Mutating a minibinder against a type III secretion chaperone

The surface covered by the binder was a mostly helical patch, with greasy side chains lying among charged and polar ones. It belonged to the target, a CesD/SycD/LcrH family type III secretion chaperone from the PVC group of bacteria.

Target sequence: MEVNKEMIEAAAKKIAGDMTTVRELKGITDAEMEAVYSLGFNFYQTGNIENAEKVFKFLVLFDHFNPKYWIGMGAVLQVKKQYQGAITAYAYASFLDIKDPKPQYHAAECYLALGDRANASSALAALERFAPENTERGREYRAKAAELKALVDGDK

Starting binder, 67 residues: MKISRKEFRKAIKVLILLMKALKEEGNEEDAEDLEELVREIIKAFPDYDVDDEDYREFEEELEEALQ

Modelled complex:
Amino acid sequence: MEVNKEMIEAAAKKIAGDMTTVRELKGITDAEMEAVYSLGFNFYQTGNIENAEKVFKFLVLFDHFNPKYWIGMGAVLQVKKQYQGAITAYAYASFLDIKDPKPQYHAAECYLALGDRANASSALAALERFAPENTERGREYRAKAAELKALVDGDK
Amino acid sequence: MKISRKEFRKAIKVLILLMKALKEEGNEEDAEDLEELVREIIKAFPDYDVDDEDYREFEEELEEALQ
Repeated sequence: MEVNKEMIEAAAKKIAGDMTTVRELKGITDAEMEAVYSLGFNFYQTGNIENAEKVFKFLVLFDHFNPKYWIGMGAVLQVKKQYQGAITAYAYASFLDIKDPKPQYHAAECYLALGDRANASSALAALERFAPENTERGREYRAKAAELKALVDGDK
Repeated sequence: MKISRKEFRKAIKVLILLMKALKEEGNEEDAEDLEELVREIIKAFPDYDVDDEDYREFEEELEEALQ
């Protein structure tokens, strides 16, 4: 099965309607899912992008409510330069956890890679609006966003 | 950075569990894709500090799950 923008959008629509995950129906624990996540993350970090993509596909299949699995899917697609699919995955991750700045930052990177400065600016604006100012992660990504915003805006 | 032997072993066993869950639902296409993934990972074992007994155990669990 080919992973592309249309597949990610279809998955997102199905997820908006489904209240129960496959892992819950089968009694698969958080610790069991975490083991698979660690493997997928390791594949991603070591450049085994093909296997990382397959692992994240199954992670989102079994637990579509976990934003970090969607971030992993987005990261894999971004490395493959499948920017529209990555943006869709990151958008769903932001929907699931609006205060996490990471998906909006990487969506902005993907928009900029596509030459879509307007949507890159919108993603960074969403980051600035919702990222917590009182956490290290929020402050880190606000600083990163300011640097990227300079590129989006040109000589500003 | 490197996944531990313990973590790798657990991840493989869980992937086989997920494959069984897909077969139980009649989702044979995704179950076959997951079986293929498990077999690919097992063939790449030199990178994960596991031994021949580990791989024999994985093969036995995979075969049992496919019955």

The binder's first helix ran past target Lys26, Glu32, Ala35, Val36, Leu39 and Phe62, while its second faced target Phe43, Lys54, Lys57 and Phe58. All structures and effects on binding here were computed, not measured, and rest on a model's judgment of the interface.

Each candidate was compared with the working design, the best one up to that point. Mutated residues always belong to the binder, and the partners they touch belong to the target.

1. The L18M mutation replaced a first-helix leucine that rested against target Ile28 and Phe62. Predicted affinity increased, and this became the working design. Met18 kept Phe62 and traded Ile28 for Met33, while binder Leu17 picked up Ile28 and binder Lys10 reached Glu32. The unbranched, flexible methionine probably fitted this hydrophobic patch more comfortably.

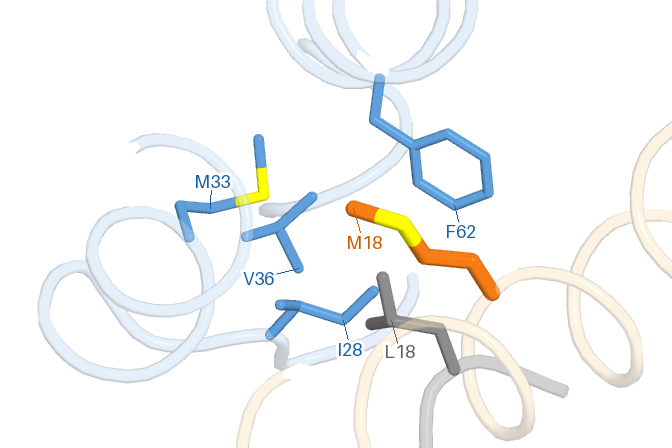
L18M near target Ile28, Met33, Val36 and Phe62, with the old side chain gray, the new one orange and target residues blue. These views use one predicted model apiece and draw its polar contacts as dashes; the discussion ignores those that don't recur across predictions.

2. L22M+E25M+L37Q+I41E spanned both helices. Leu22 had touched target Phe58 and Phe62, Glu25 had a salt bridge to Lys26, Leu37 lay against Asn51, Lys54 and Phe58, and Ile41 met Phe43. The candidate was predicted to bind far worse. Met22 lost Phe58, Met25 could not form the bridge, and Gln37 lost Asn51. Placing polar Gln37 and charged Glu41 against aromatic rings may have added to the cost.

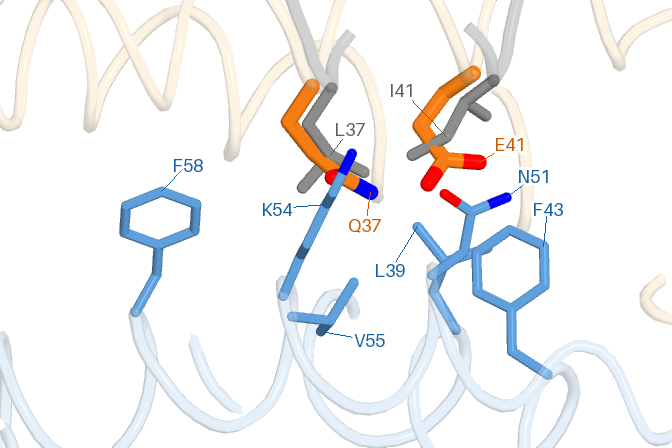
L37Q and I41E near target Phe43, Asn51, Lys54 and Phe58.

3. I42M changed a second-helix residue with no lasting target contact. Predicted affinity was about the same, and the working design stayed. Met42 also remained off the target, which may explain the indifference, although binder Glu25 lost its salt bridge to Lys26.

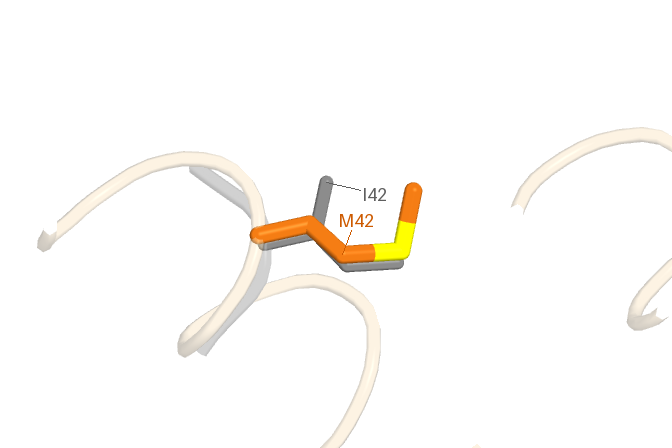
I42M, with no target residue close enough to be drawn.

4. Next came M1N+I3M+V14T+E40D. In the opening loop, Met1 made backbone hydrogen bonds to target Asn42 and Gln45, and Ile3 touched Ser38, Leu39 and Asn42. In the helices, Val14 met Glu32 and Val36, and Glu40 formed a salt bridge with Lys54. This candidate was superior by the score, so all four mutations were carried forward. Met3 and Thr14 kept their predecessors' partners, Asn1 retained only Asn42, and the shorter Asp40 lost Lys54. These contacts did not explain the gain, and no one mutation could be credited.

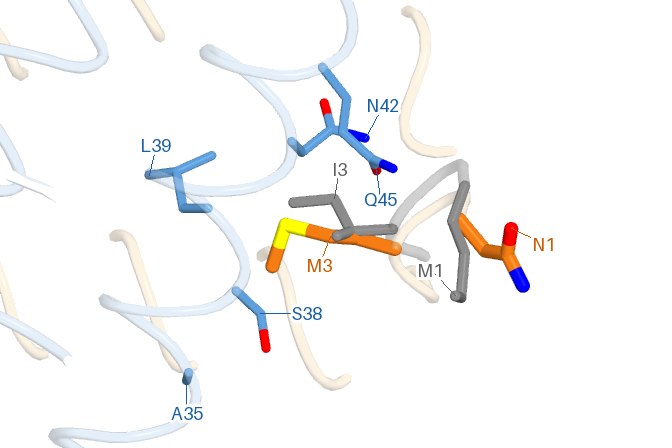
I3M and M1N near target Ser38, Leu39, Asn42 and Gln45.

5. A11L enlarged a first-helix alanine nestled against target Ala35 and Leu39. By the model, the candidate was far less likely to bind. Leu11 added Val36, and a few contacts appeared elsewhere, but binder Asn1 lost its hydrogen bond to Asn42 and binder Met3 left Ser38 and Leu39. The bulkier side chain probably acted as a wedge, lifting the opening loop away.

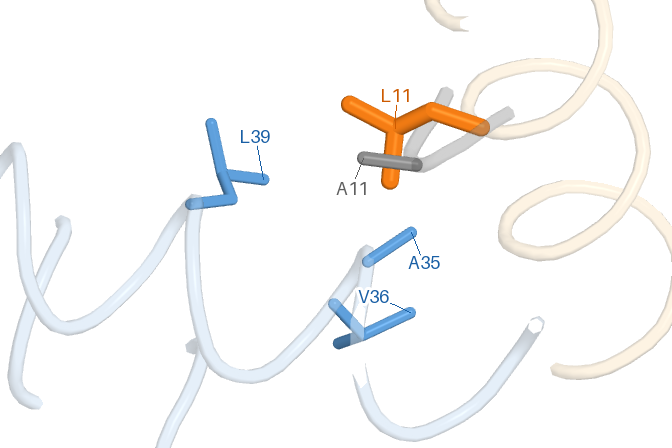
A11L near target Ala35, Val36 and Leu39.

6. F45S altered a loop residue after the second helix that had no consistent target partner. Predicted affinity increased, and the mutation joined the working design. Ser45 had no partner either, and binder Tyr48 lost its hydrogen bond and packing with Asn42. The contacts offered no explanation, though a small polar residue may have suited the loop's shape.

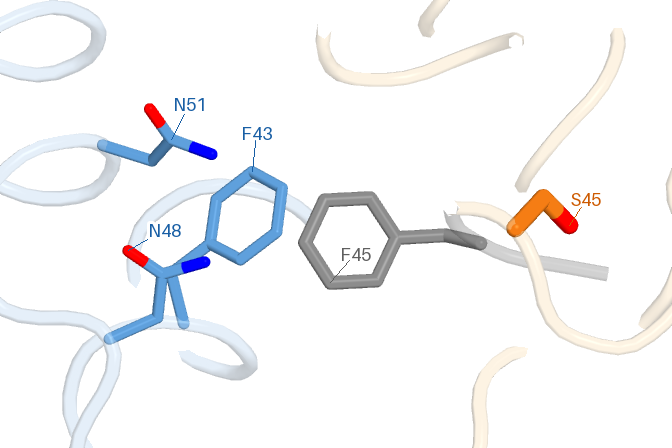
F45S near target Phe43, Asn48 and Asn51.

7. In E7I+A21E+L22M+L37H, the outgoing Glu7 had grazed target Ala35, Ala21 had touched Lys26 and Phe62, Leu22 had met Phe58 and Phe62, and Leu37 had covered Asn51, Lys54, Val55 and Phe58. The result was inferior by the score. Ile7 settled against Ala35 and Glu21 bridged to Lys26, but binder Glu24 lost its own bridge to that lysine. Met22 exchanged Phe58 for Leu61, and His37 kept only Lys54. Weaker packing by these two may have outweighed the additions.

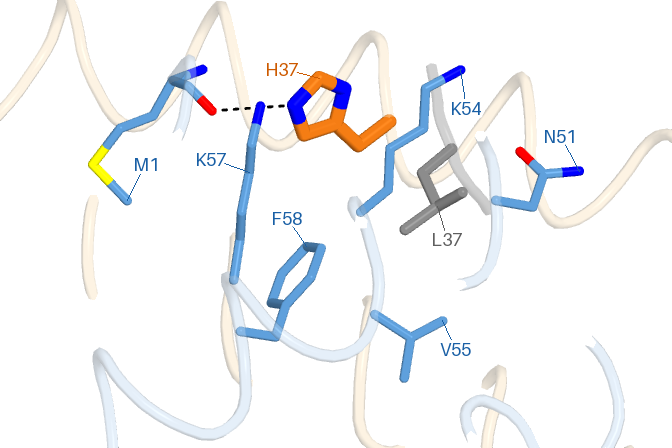
L37H near target Asn51, Lys54, Val55 and Phe58.

8. L15A+L22V+L37I+I41D changed four hydrophobic residues. Leu15 lay against target Val36, Leu22 against Phe58 and Phe62, Leu37 against Asn51, Lys54, Val55 and Phe58, and Ile41 against Phe43. Predicted affinity decreased sharply. Ala15 hardly reached Val36, both Val22 and Ile37 lost Phe58, and Asp41 put a charge beside Leu39 and Phe43. Together, the shorter or differently branched side chains probably left the hydrophobic center poorly filled.

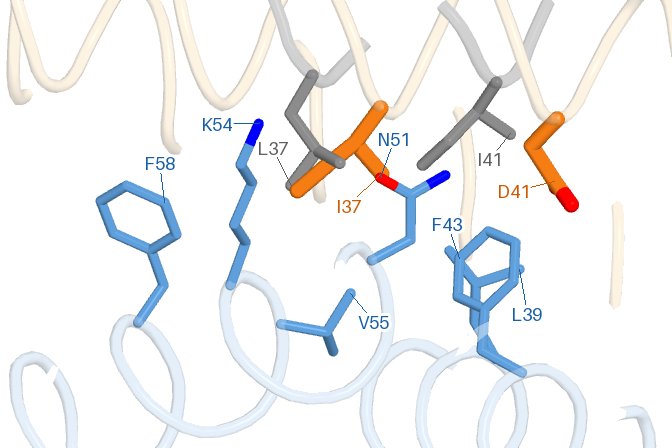
L37I and I41D near target Leu39, Phe43, Val55 and Phe58.

9. A21G+L22E+D33Y+L34K centered on the residues around target Phe58 and Phe62. Ala21 had contacted Lys26 and Phe62, Leu22 both rings, and Leu34 Phe58, which Asp33 only brushed. The model judged binding much less likely. Gly21 lost its partners, and Glu22 abandoned the rings for a salt bridge to Lys26, while binder Glu24 lost its bridge. Tyr33 hydrogen-bonded to Lys57, and Lys34 remained against Phe58. The new polar contacts apparently could not replace the hydrophobic cover.

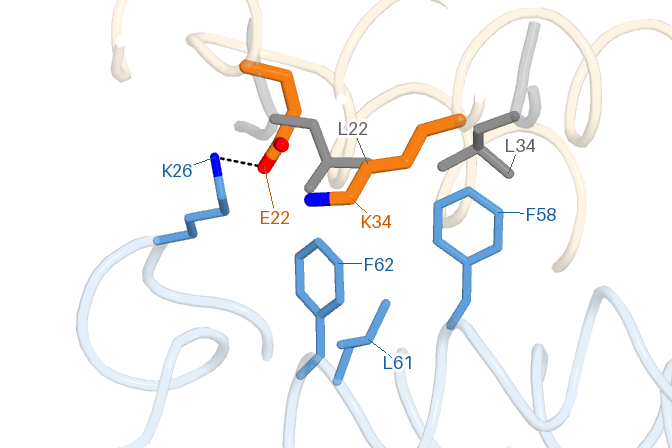
L22E and L34K near target Lys26, Phe58, Leu61 and Phe62.

10. E29D shortened an acidic second-helix residue that had no regular contact with the target. Predicted affinity was essentially unchanged, and the mutation was not kept. Asp29 likewise stayed clear, so preserving the charge away from the interface probably disturbed little.

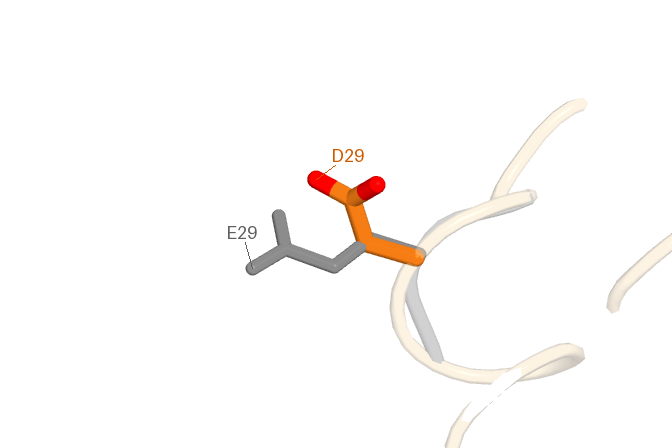
E29D, with no target residue near enough to be shown.

11. M3T+A11L+E24D+E25W combined loop and first-helix mutations. Met3 touched target Ser38 and Leu39, Ala11 touched Ala35 and Leu39, and both glutamates formed salt bridges with Lys26. The candidate was far inferior by the score. Trp25 spread over Val22, Lys26 and Phe62, but neither it nor Asp24 bridged to the lysine. Thr3 lost its partners, and as Leu11 added Val36, binder Phe8 and Lys10 lost Leu39 and Ala35, respectively. Crowding at position 11 may have been enough, given that A11L alone had scored so poorly.

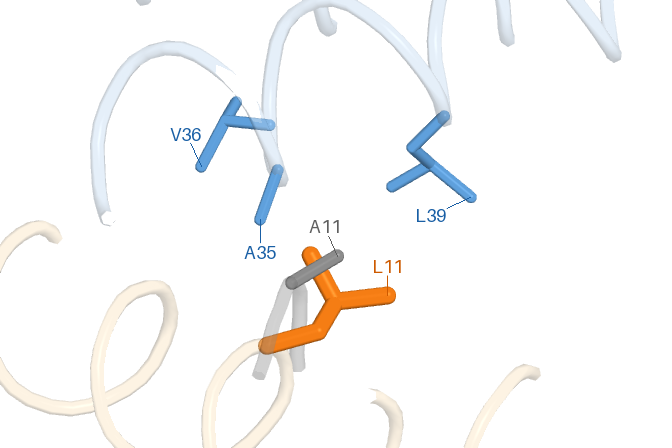
A11L near target Ala35, Val36 and Leu39.

12. With K2L+F8N+L17M+A21Q, the replaced Lys2 and Leu17 had only skimmed target Asn42 and Glu32, respectively, whereas Phe8 rested on Leu39 and Ala21 on Lys26 and Phe62. Predicted affinity decreased. Leu2 made no lasting contact, Met17 stayed marginal, and Gln21 added a hydrogen bond to Lys26. Asn8 scarcely reached Leu39, and binder Leu37 lost Phe58. Those packing losses were plausible causes, though the mutations were not separated.

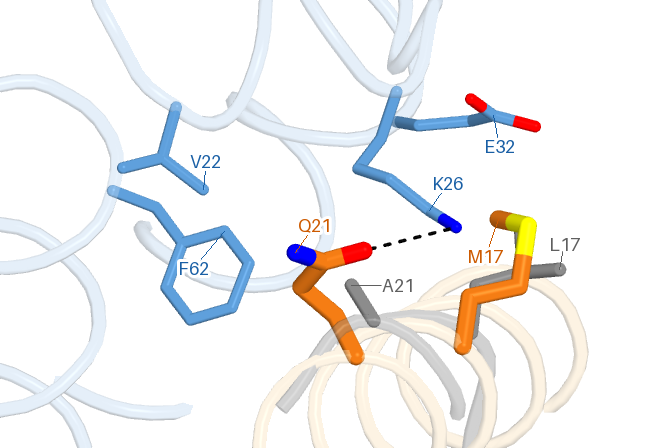
A21Q and L17M near target Val22, Lys26, Glu32 and Phe62.

13. K2H replaced the loop lysine that lightly touched target Asn42. The candidate was predicted to bind about as well, and the working design stood. His2 made the same glancing contact, suggesting that this side chain contributed little.

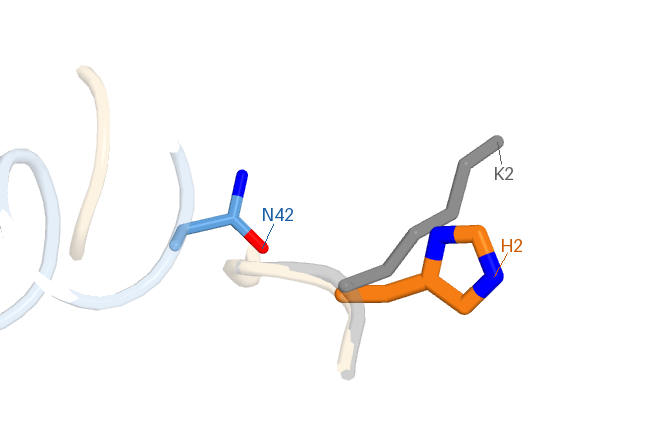
K2H beside target Asn42.

14. Y48E changed a loop tyrosine that by now had no stable target contact. Binding was predicted to be worse. Glu48 made none either, but binder Leu37 lost Phe58. The tyrosine may have supported the binder's own structure, although the contacts did not establish this.

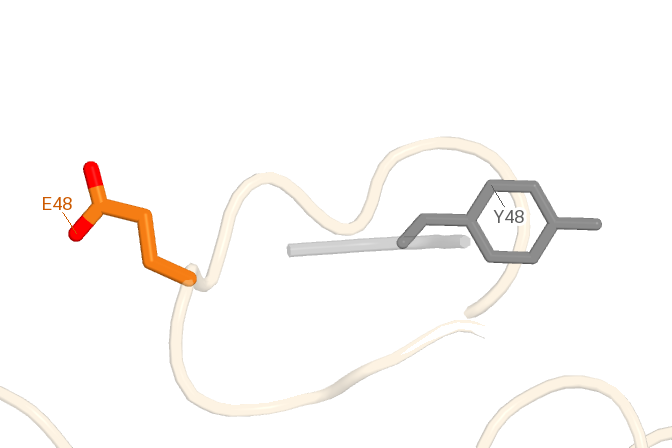
Y48E, with the old binder laid onto the new pose and no target residue close enough to be drawn.

15. D33E lengthened a second-helix aspartate that just grazed target Phe58. The candidate was about level by the score and was not adopted. Glu33 gained a salt bridge to Lys57 and fuller contact with Phe58. An exposed ion pair often adds little because water already stabilizes both charges, which may have applied here.

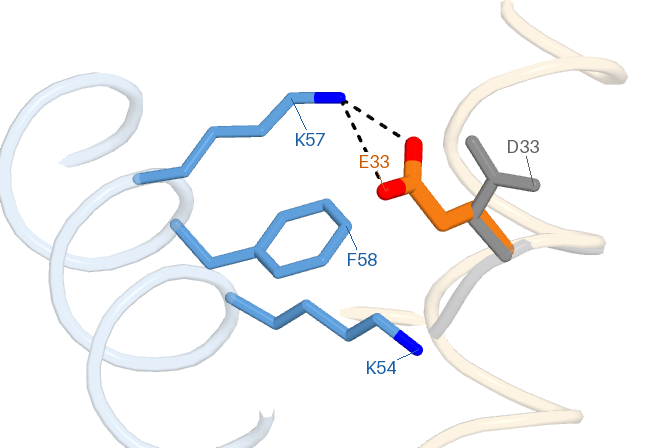
D33E near target Lys54, Lys57 and Phe58.

16. A21G+L22I+E24D+L37M involved both helices. Ala21 had met target Lys26 and Phe62, Leu22 had touched Phe58 and Phe62, Glu24 had bridged to Lys26, and Leu37 had covered Asn51, Lys54, Val55 and Phe58. Predicted affinity fell steeply. The binder shifted on the target, with Gly21 only brushing target Val22 and Leu25, Ile22 keeping just Phe62, and Asp24 losing the bridge. Met37 lay against Lys54, Lys57 and Phe58. Other binder residues reached Phe58, but being hydrophobic apparently did not make up for a changed fit.

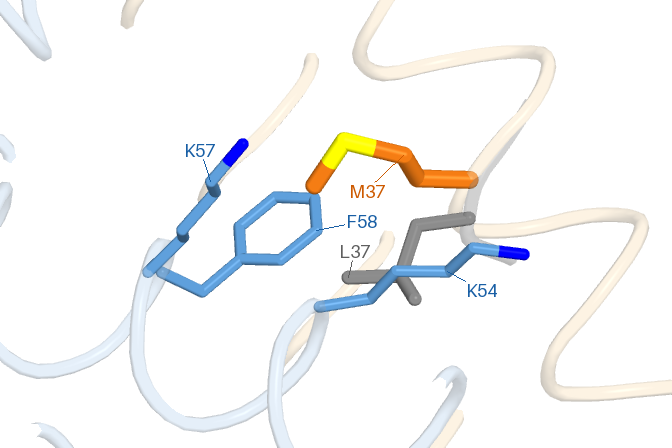
L37M near target Lys54, Lys57 and Phe58, with the old binder laid onto the new pose.

17. I41E, on its own, replaced the second-helix isoleucine lying against target Phe43. By the model, this candidate was less likely to bind. Glu41 still touched the ring, which binder Leu37 now also reached, but Leu37 lost Lys54, and binder Phe8 and Glu25 lost packing with Leu39 and Lys26. Shielding a carboxylate from water against a nonpolar ring was probably costly, consistent with the earlier candidates carrying an acid here.

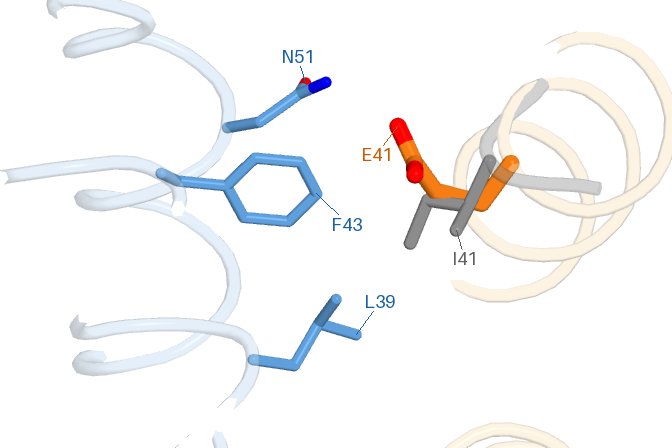
I41E near target Leu39, Phe43 and Asn51.

The best design was candidate 6, carrying M1N+I3M+V14T+L18M+E40D+F45S. It was predicted to bind far better than the starting binder, and the model was confident in its interface.

Final sequence: NKMSRKEFRKAIKTLILMMKALKEEGNEEDAEDLEELVRDIIKASPDYDVDDEDYREFEEELEEALQ

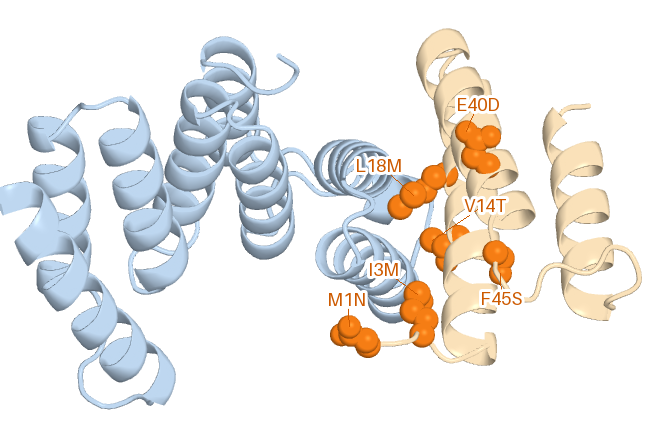
The final complex, with the target pale blue, the binder pale orange and side chains that differ from the start shown as orange spheres.

For this target, the predictions favored closely fitted hydrophobic packing. That meant binder Met18 against target Met33 and Phe62, Leu22 and Leu34 against Phe58, Leu37 across Val55 and Phe58, and nonpolar Ile41 against Phe43. Every candidate that replaced Leu22 or Leu37 scored worse, though always with other mutations present. Along target Ala35, Val36 and Leu39, the favored arrangement was a small Ala11 flanked by Met3, Phe8, Thr14 and Leu15.

At the rim, the best design kept binder Glu24 and Glu25 paired with target Lys26, Asp30 with Lys57, and the Asn1 backbone with Asn42, but an extra bridge to Lys57 brought no predicted gain. Away from the interface, the predictions favored serine over phenylalanine at binder position 45 and tyrosine over glutamate at 48. They argued against bulk at position 11, an acid at 41, and combinations that gave up hydrophobic packing for additional polar contacts.